# Minibinder design against a bacterial Rieske domain-containing protein

The target is a bacterial Rieske domain-containing protein.

Target sequence: MTENNEIIRIQIPDDLLTYGIACITFEEQDIVILSHDNEYRAIERWCPHEDGDLGEGLMFGKHIKCPIHGYIFELDKGQCLNQLNMRAQIYEVEIDSQELILRKIA

Starting binder sequence: MSRSSSSRSREREQNLEAVERSFDALEDLQDAIEAFERAGLTGSPLYREYRRDYRNLLRHVDRLVRENGFDFLDERVARQIRFAQ

A model of the two together, with the target as the first chain:
Amino acid sequence: MTENNEIIRIQIPDDLLTYGIACITFEEQDIVILSHDNEYRAIERWCPHEDGDLGEGLMFGKHIKCPIHGYIFELDKGQCLNQLNMRAQIYEVEIDSQELILRKIA
Amino acid sequence: MSRSSSSRSREREQNLEAVERSFDALEDLQDAIEAFERAGLTGSPLYREYRRDYRNLLRHVDRLVRENGFDFLDERVARQIRFAQ
């Protein structure tokens, strides 16, 4: 039997609407939500290397750079470009009315 | 001497995928740089950061291409180098 993989349902954060980026916490999961090209993407907040804050990262297109050691993650699957053995957790983001639905991806 | 030919082939495929993903990021950085240039914002700290990141990532890609013998990508790398200048 598969465990219940959690669906994270939240109201759309005001910061996301205002600045295109927001940090949320749900049940001890810290998540950065980003807006680009009328799509929302979400990535774990704390960089897998040494917990750099991706919420303070530099976003460009479908990429985000950690401010501490400059690791760049692509936002579709979380692959790090300059450390090939590193991957960050990505969440699928879906809009339902005035809420966001987040699901972890593999 | 424990590497097999299939292990070496898989490593080469992984390295090529890494280069292709890095070209995607270089294109995104180029788009950001050009947007700042069109807006006249080349004095911005963000613009300087985008340009620094572009140069650093390009150096990494160039090393990967040379180290793996991906000569068919030489012209693509050269185009990116000209943009960085």

Nothing here was measured: all structures and effects on binding are computed predictions.

1. R21->K may leave the binder about as potent at binding the target as the starting design. On binder helix 1, the arginine lies against target Q79 and L81, while the lysine instead forms a salt bridge with target E74. The new charge pairing seems to offset the lost packing and no more. The starting design remains the working design.

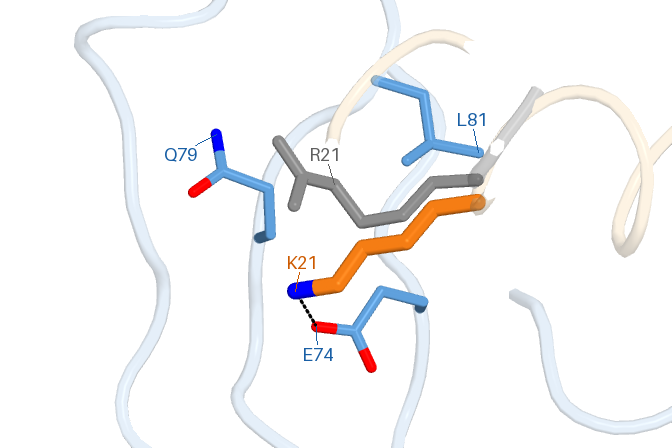
R21->K near target E74, Q79 and L81, with the old side chain in gray, the new one in orange and target residues in blue. Dashes in these pictures mark polar contacts in a single prediction; the text goes by what most predictions agree on, which may be fewer bonds.

2. Bearing the E20->R replacement, the binder is predicted to bind more strongly. Neither side chain at this helix 1 position keeps a steady contact with the target, so the contacts do not explain the gain. This variant becomes the working design.

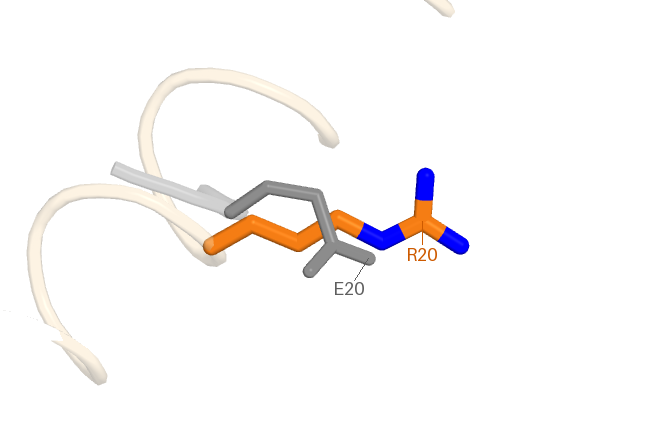
E20->R, with no target residue near enough to be drawn.

3. For D28->I, the predicted consequence for complex formation is a large loss. The helix 1 aspartate rests against target F60 and G61 and hydrogen-bonds to target H63 and the backbone of K62. With isoleucine, the binder cannot be placed on the target with confidence. A hydrocarbon side chain can make neither bond, which suggests that these polar contacts anchor the complex. The working design keeps D28.

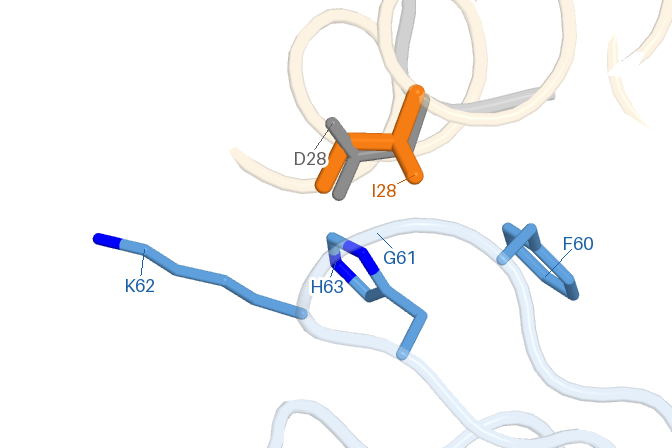
D28->I beside target F60, G61, K62 and H63, with the variant overlaid on the earlier design's pose.

4. Y50->L may render the binder far less potent than the working design. From helix 2, the tyrosine covers target strand residues L58 and F60 and hydrogen-bonds to the backbone of M59. The leucine variant has no reliable modelled arrangement. Leucine is hydrophobic but shorter and lacks both ring and hydroxyl, so it probably cannot span this patch. Y50 stays.

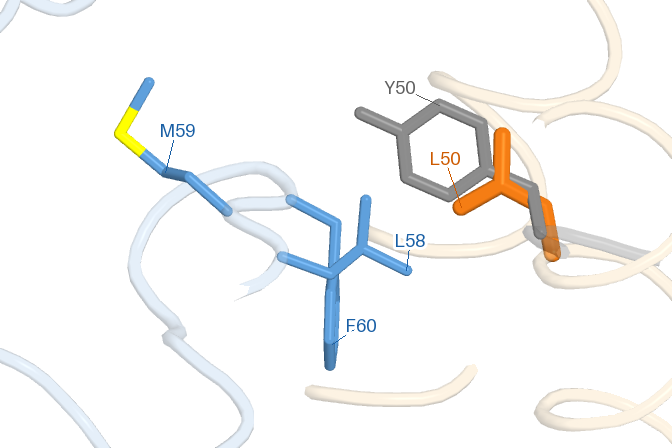
Y50->L beside target L58, M59 and F60.

5. Bearing R21->K, A32->E and R52->E, the binder is expected to bind more strongly. K21 trades the arginine's contact with target Q79 for packing and a salt bridge with target E74, though it also nears the like-charged target R87. On helix 1, A32 only grazes target F60, whereas the longer glutamate lies against it. Position 52, on helix 2, has no steady contact either way. Binder H60 also gains a hydrogen bond to the backbone of target L81. R21->K alone made little difference earlier, but the gain cannot be assigned to any one replacement. All three enter the working design.

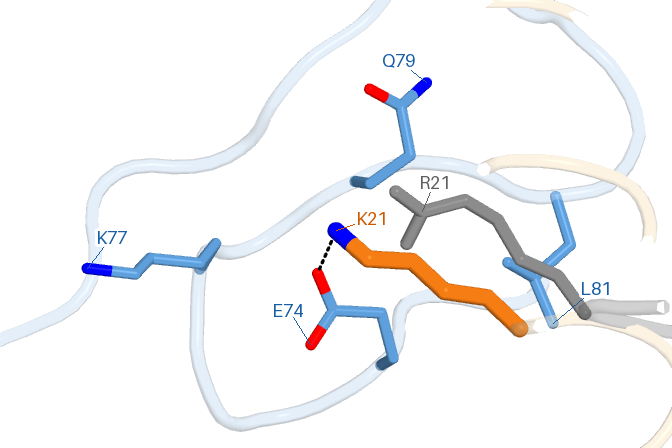
R21->K among target E74, K77, Q79 and L81.

6. The computed consequence of A25->G, D28->M and D53->E together is a large loss. In the working design, A25 on helix 1 sits against target H63, D28 makes its hydrogen bonds, and D53 on helix 2 forms a salt bridge with target K65. The variant has no dependable placement. Methionine cannot reproduce the aspartate's bonds, glycine removes a contact and tends to loosen helices, and glutamate moves the charge outward. Any of these could contribute, and none is kept.

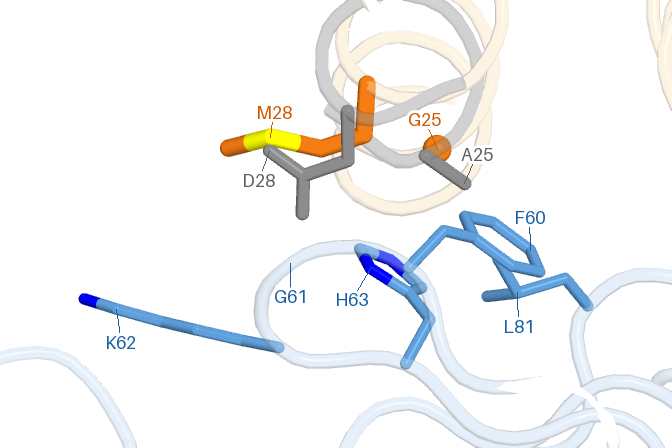
D28->M and A25->G near target F60, G61, K62, H63 and L81.

7. Q14->F may make the binder more potent. The helix 1 glutamine has no lasting target contact, while phenylalanine reaches target loop residues Q79 and L84. Its ring plausibly extends the interface by covering nonpolar surface there. Binder Y50 loses its hydrogen bond to target M59, so that bond appears dispensable. F14 joins the working design.

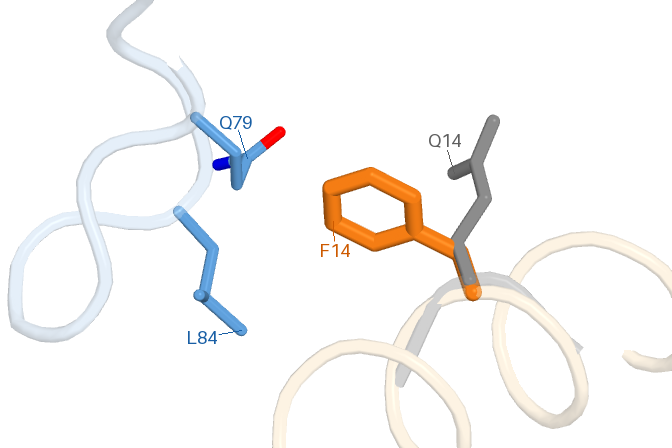
Q14->F beside target Q79 and L84.

8. With A18->R and E49->Q, the binder is predicted to bind far less strongly. Position 18, on helix 1, touches target L84 as either residue. On helix 2, E49 lies against target L58 and forms a salt bridge with K65, while the neutral glutamine only brushes them. Binder F14 loses target Q79 and binder L64 loses target L84, although Y50 regains its bond to target M59. The missing salt bridge, a bulky charged group beside the loop, or both may be responsible. The working design is unchanged.

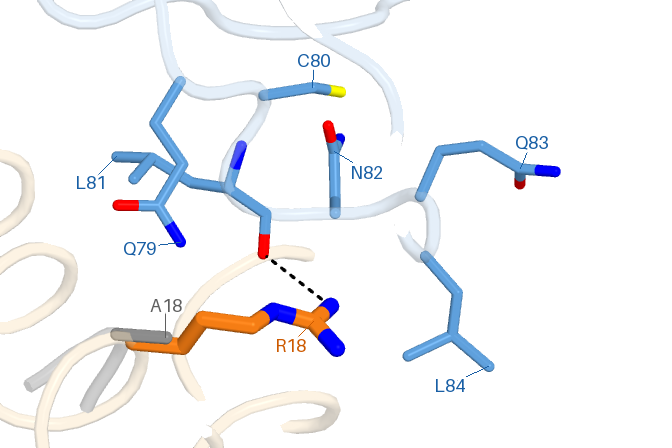
A18->R beside the target stretch from Q79 to L84.

9. For A25->L, the expected effect on complex formation is a large loss. The alanine's methyl group sits directly against target H63, and with leucine no convincing complex is modelled. The helix probably passes too close to the target here to admit a larger side chain. A25 is retained.

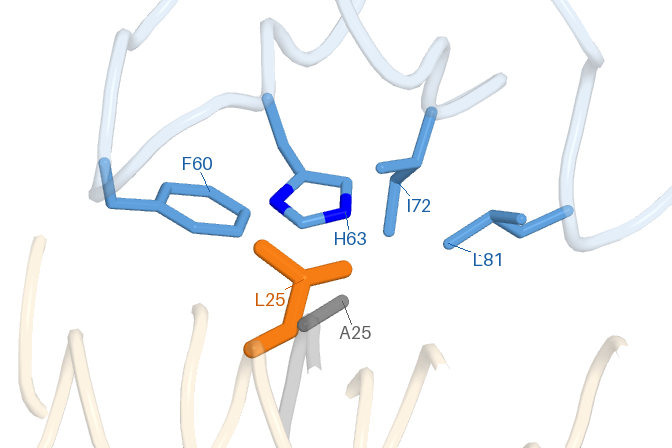
A25->L among target F60, H63, I72 and L81.

10. L46->R may render the binder less potent than the working design. Both side chains reach from helix 2 to target L58, so the contact survives. The likely difference is chemical, since leucine is a better partner for another leucine than a flexible, charged arginine is. L46 stays.

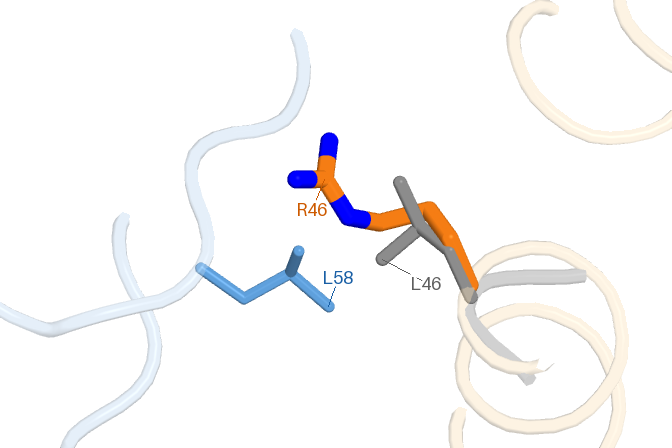
L46->R beside target L58.

11. Bearing D28->E and E49->N, the binder is modelled as binding far less strongly. E28 keeps the hydrogen bonds to target K62 and H63 and the contact with G61, but no longer lies against target F60, and neither does binder Y50. N49 loses the salt bridge to target K65 and hardly reaches L58. Preserving the hydrogen bonds is evidently not enough. As in variant 8, a large loss accompanies removal of the charge at 49, though neither variant isolates it. Both replacements are dropped.

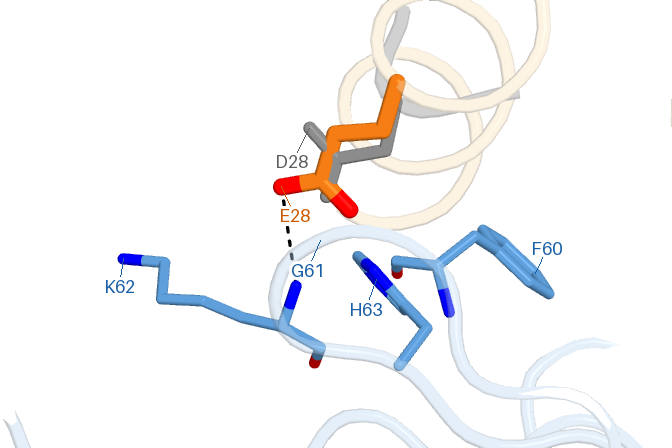
D28->E beside target F60, G61, K62 and H63.

12. Together, K21->H, E32->M and D53->Y bring a large predicted loss in complex formation. The original residues supply salt bridges to target E74 and K65, from positions 21 and 53, and packing against target F60, from position 32. The variant cannot be positioned with confidence. Mostly neutral histidine and bulky tyrosine would give up both charge pairs, a plausible cause, but the three effects cannot be separated. None is carried forward.

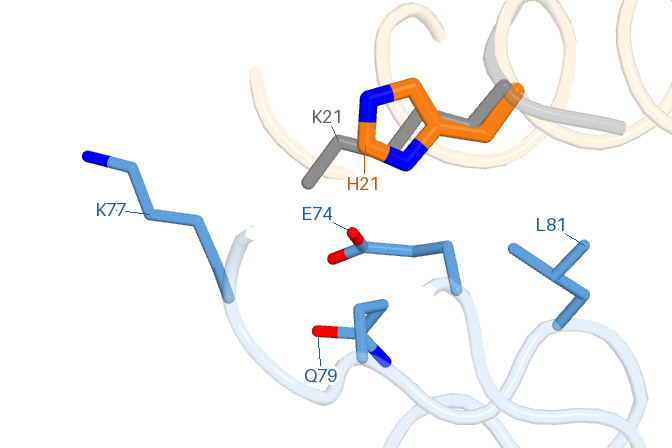
K21->H near target E74, K77, Q79 and L81, with the variant overlaid on the earlier design's pose.

13. K21->R may leave the binder less potent. Arginine touches target E74, Q79 and L81 but does not keep the lysine's salt bridge to E74, and binder F14 loses target Q79. The two residues were about equal in variant 1, so the preference for lysine seems to depend on the surroundings, perhaps because arginine now competes with F14 for Q79. The working design keeps K21.

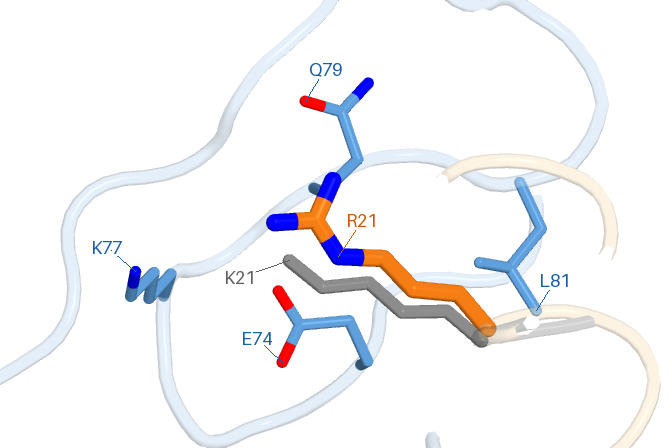
K21->R among target E74, K77, Q79 and L81.

14. With F14->A, the binder is expected to bind less strongly. Alanine is too short to maintain the ring's contacts with target Q79 and L84. This agrees with variant 7 and suggests that the position needs a large nonpolar group to reach the loop. F14 stays.

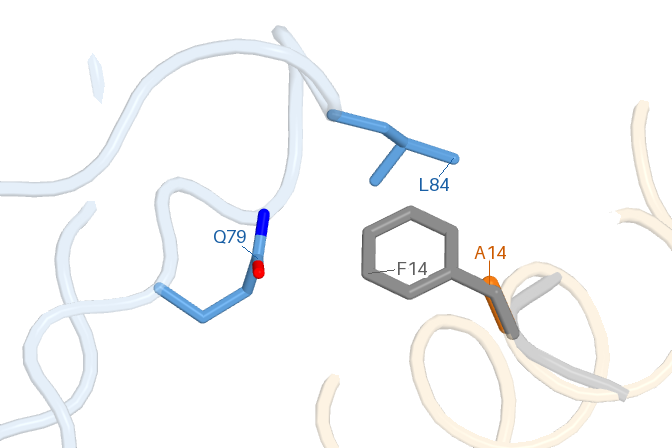
F14->A beside target Q79 and L84.

15. The computed consequence of A18->I and Q80->A is a gain. Isoleucine keeps the alanine's contact with target L84 and adds Q79. Binder K21 picks up target L81, while binder L64 loses target L84. Position 80, on helix 3, makes no steady contact before or after. Fuller nonpolar packing against the loop is a plausible explanation, but neither replacement is tested alone. Both enter the working design.

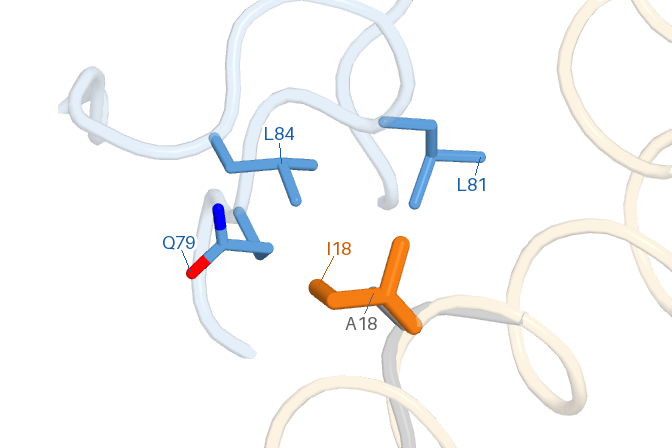
A18->I beside target Q79, L81 and L84.

16. E32->L may render the binder less potent than the working design. Glutamate lies against target F60, whereas leucine scarcely meets it, and binder L46 also loses target L58. Although leucine is more hydrophobic, its branched shape may reach the ring less well than glutamate's extended chain. E32 is retained.

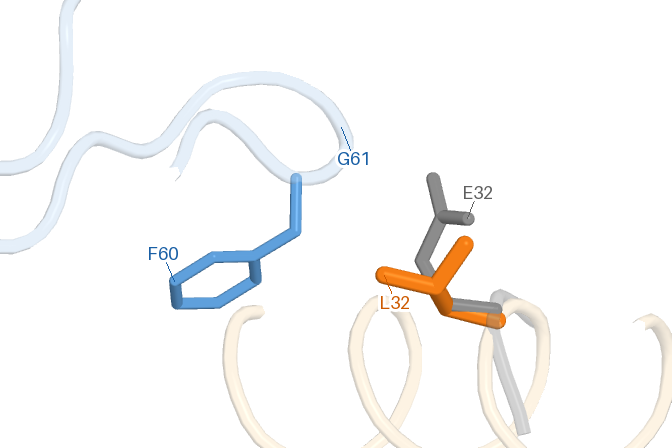
E32->L beside target F60 and G61.

The best design overall is variant 15, which carries Q14->F, A18->I, E20->R, R21->K, A32->E, R52->E and Q80->A. It is predicted to bind far better than the starting design, with a confidently modelled interface.

Final binder sequence: MSRSSSSRSREREFNLEIVRKSFDALEDLQDEIEAFERAGLTGSPLYREYREDYRNLLRHVDRLVRENGFDFLDERVARAIRFAQ

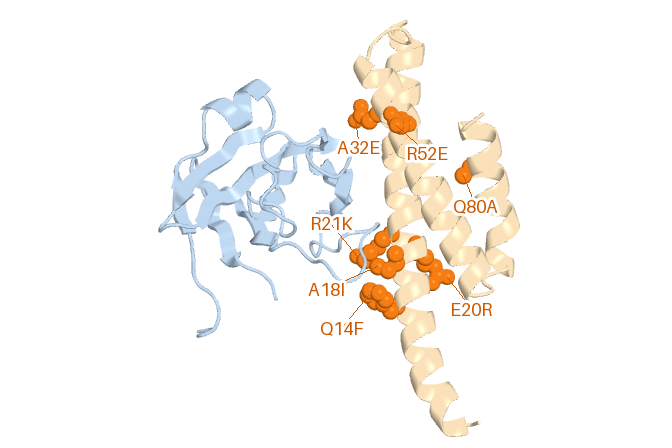
The final complex, with the target in pale blue, the binder in pale orange and side chains that differ from the start as orange spheres.

Against this target, the predictions favor a binder whose first two helices cover both the strand surface around L58, F60 and H63 and the loop from Q79 to L84. On helix 1, they favor aspartate at 28 to hydrogen-bond with target K62 and H63, a small alanine at 25 against H63, and L29 and E32 against target F60. On helix 2, they favor leucine at 46 and tyrosine at 50 over target L58.

Charge pairing is favored from binder E49 and D53 to target K65, and from binder K21 to target E74, although the two acids were only changed alongside other residues. The target loop is best met by nonpolar F14 and I18, with binder H60 bonding to the backbone of target L81. The predictions argue against bulk at 25, a hydrophobic residue at 28, shrinking 14 or 50, leucine at 32, and arginine at 46 or, in this setting, at 21. Less certainly, they also disfavor arginine at 18 and removing the charge at 49 or 53.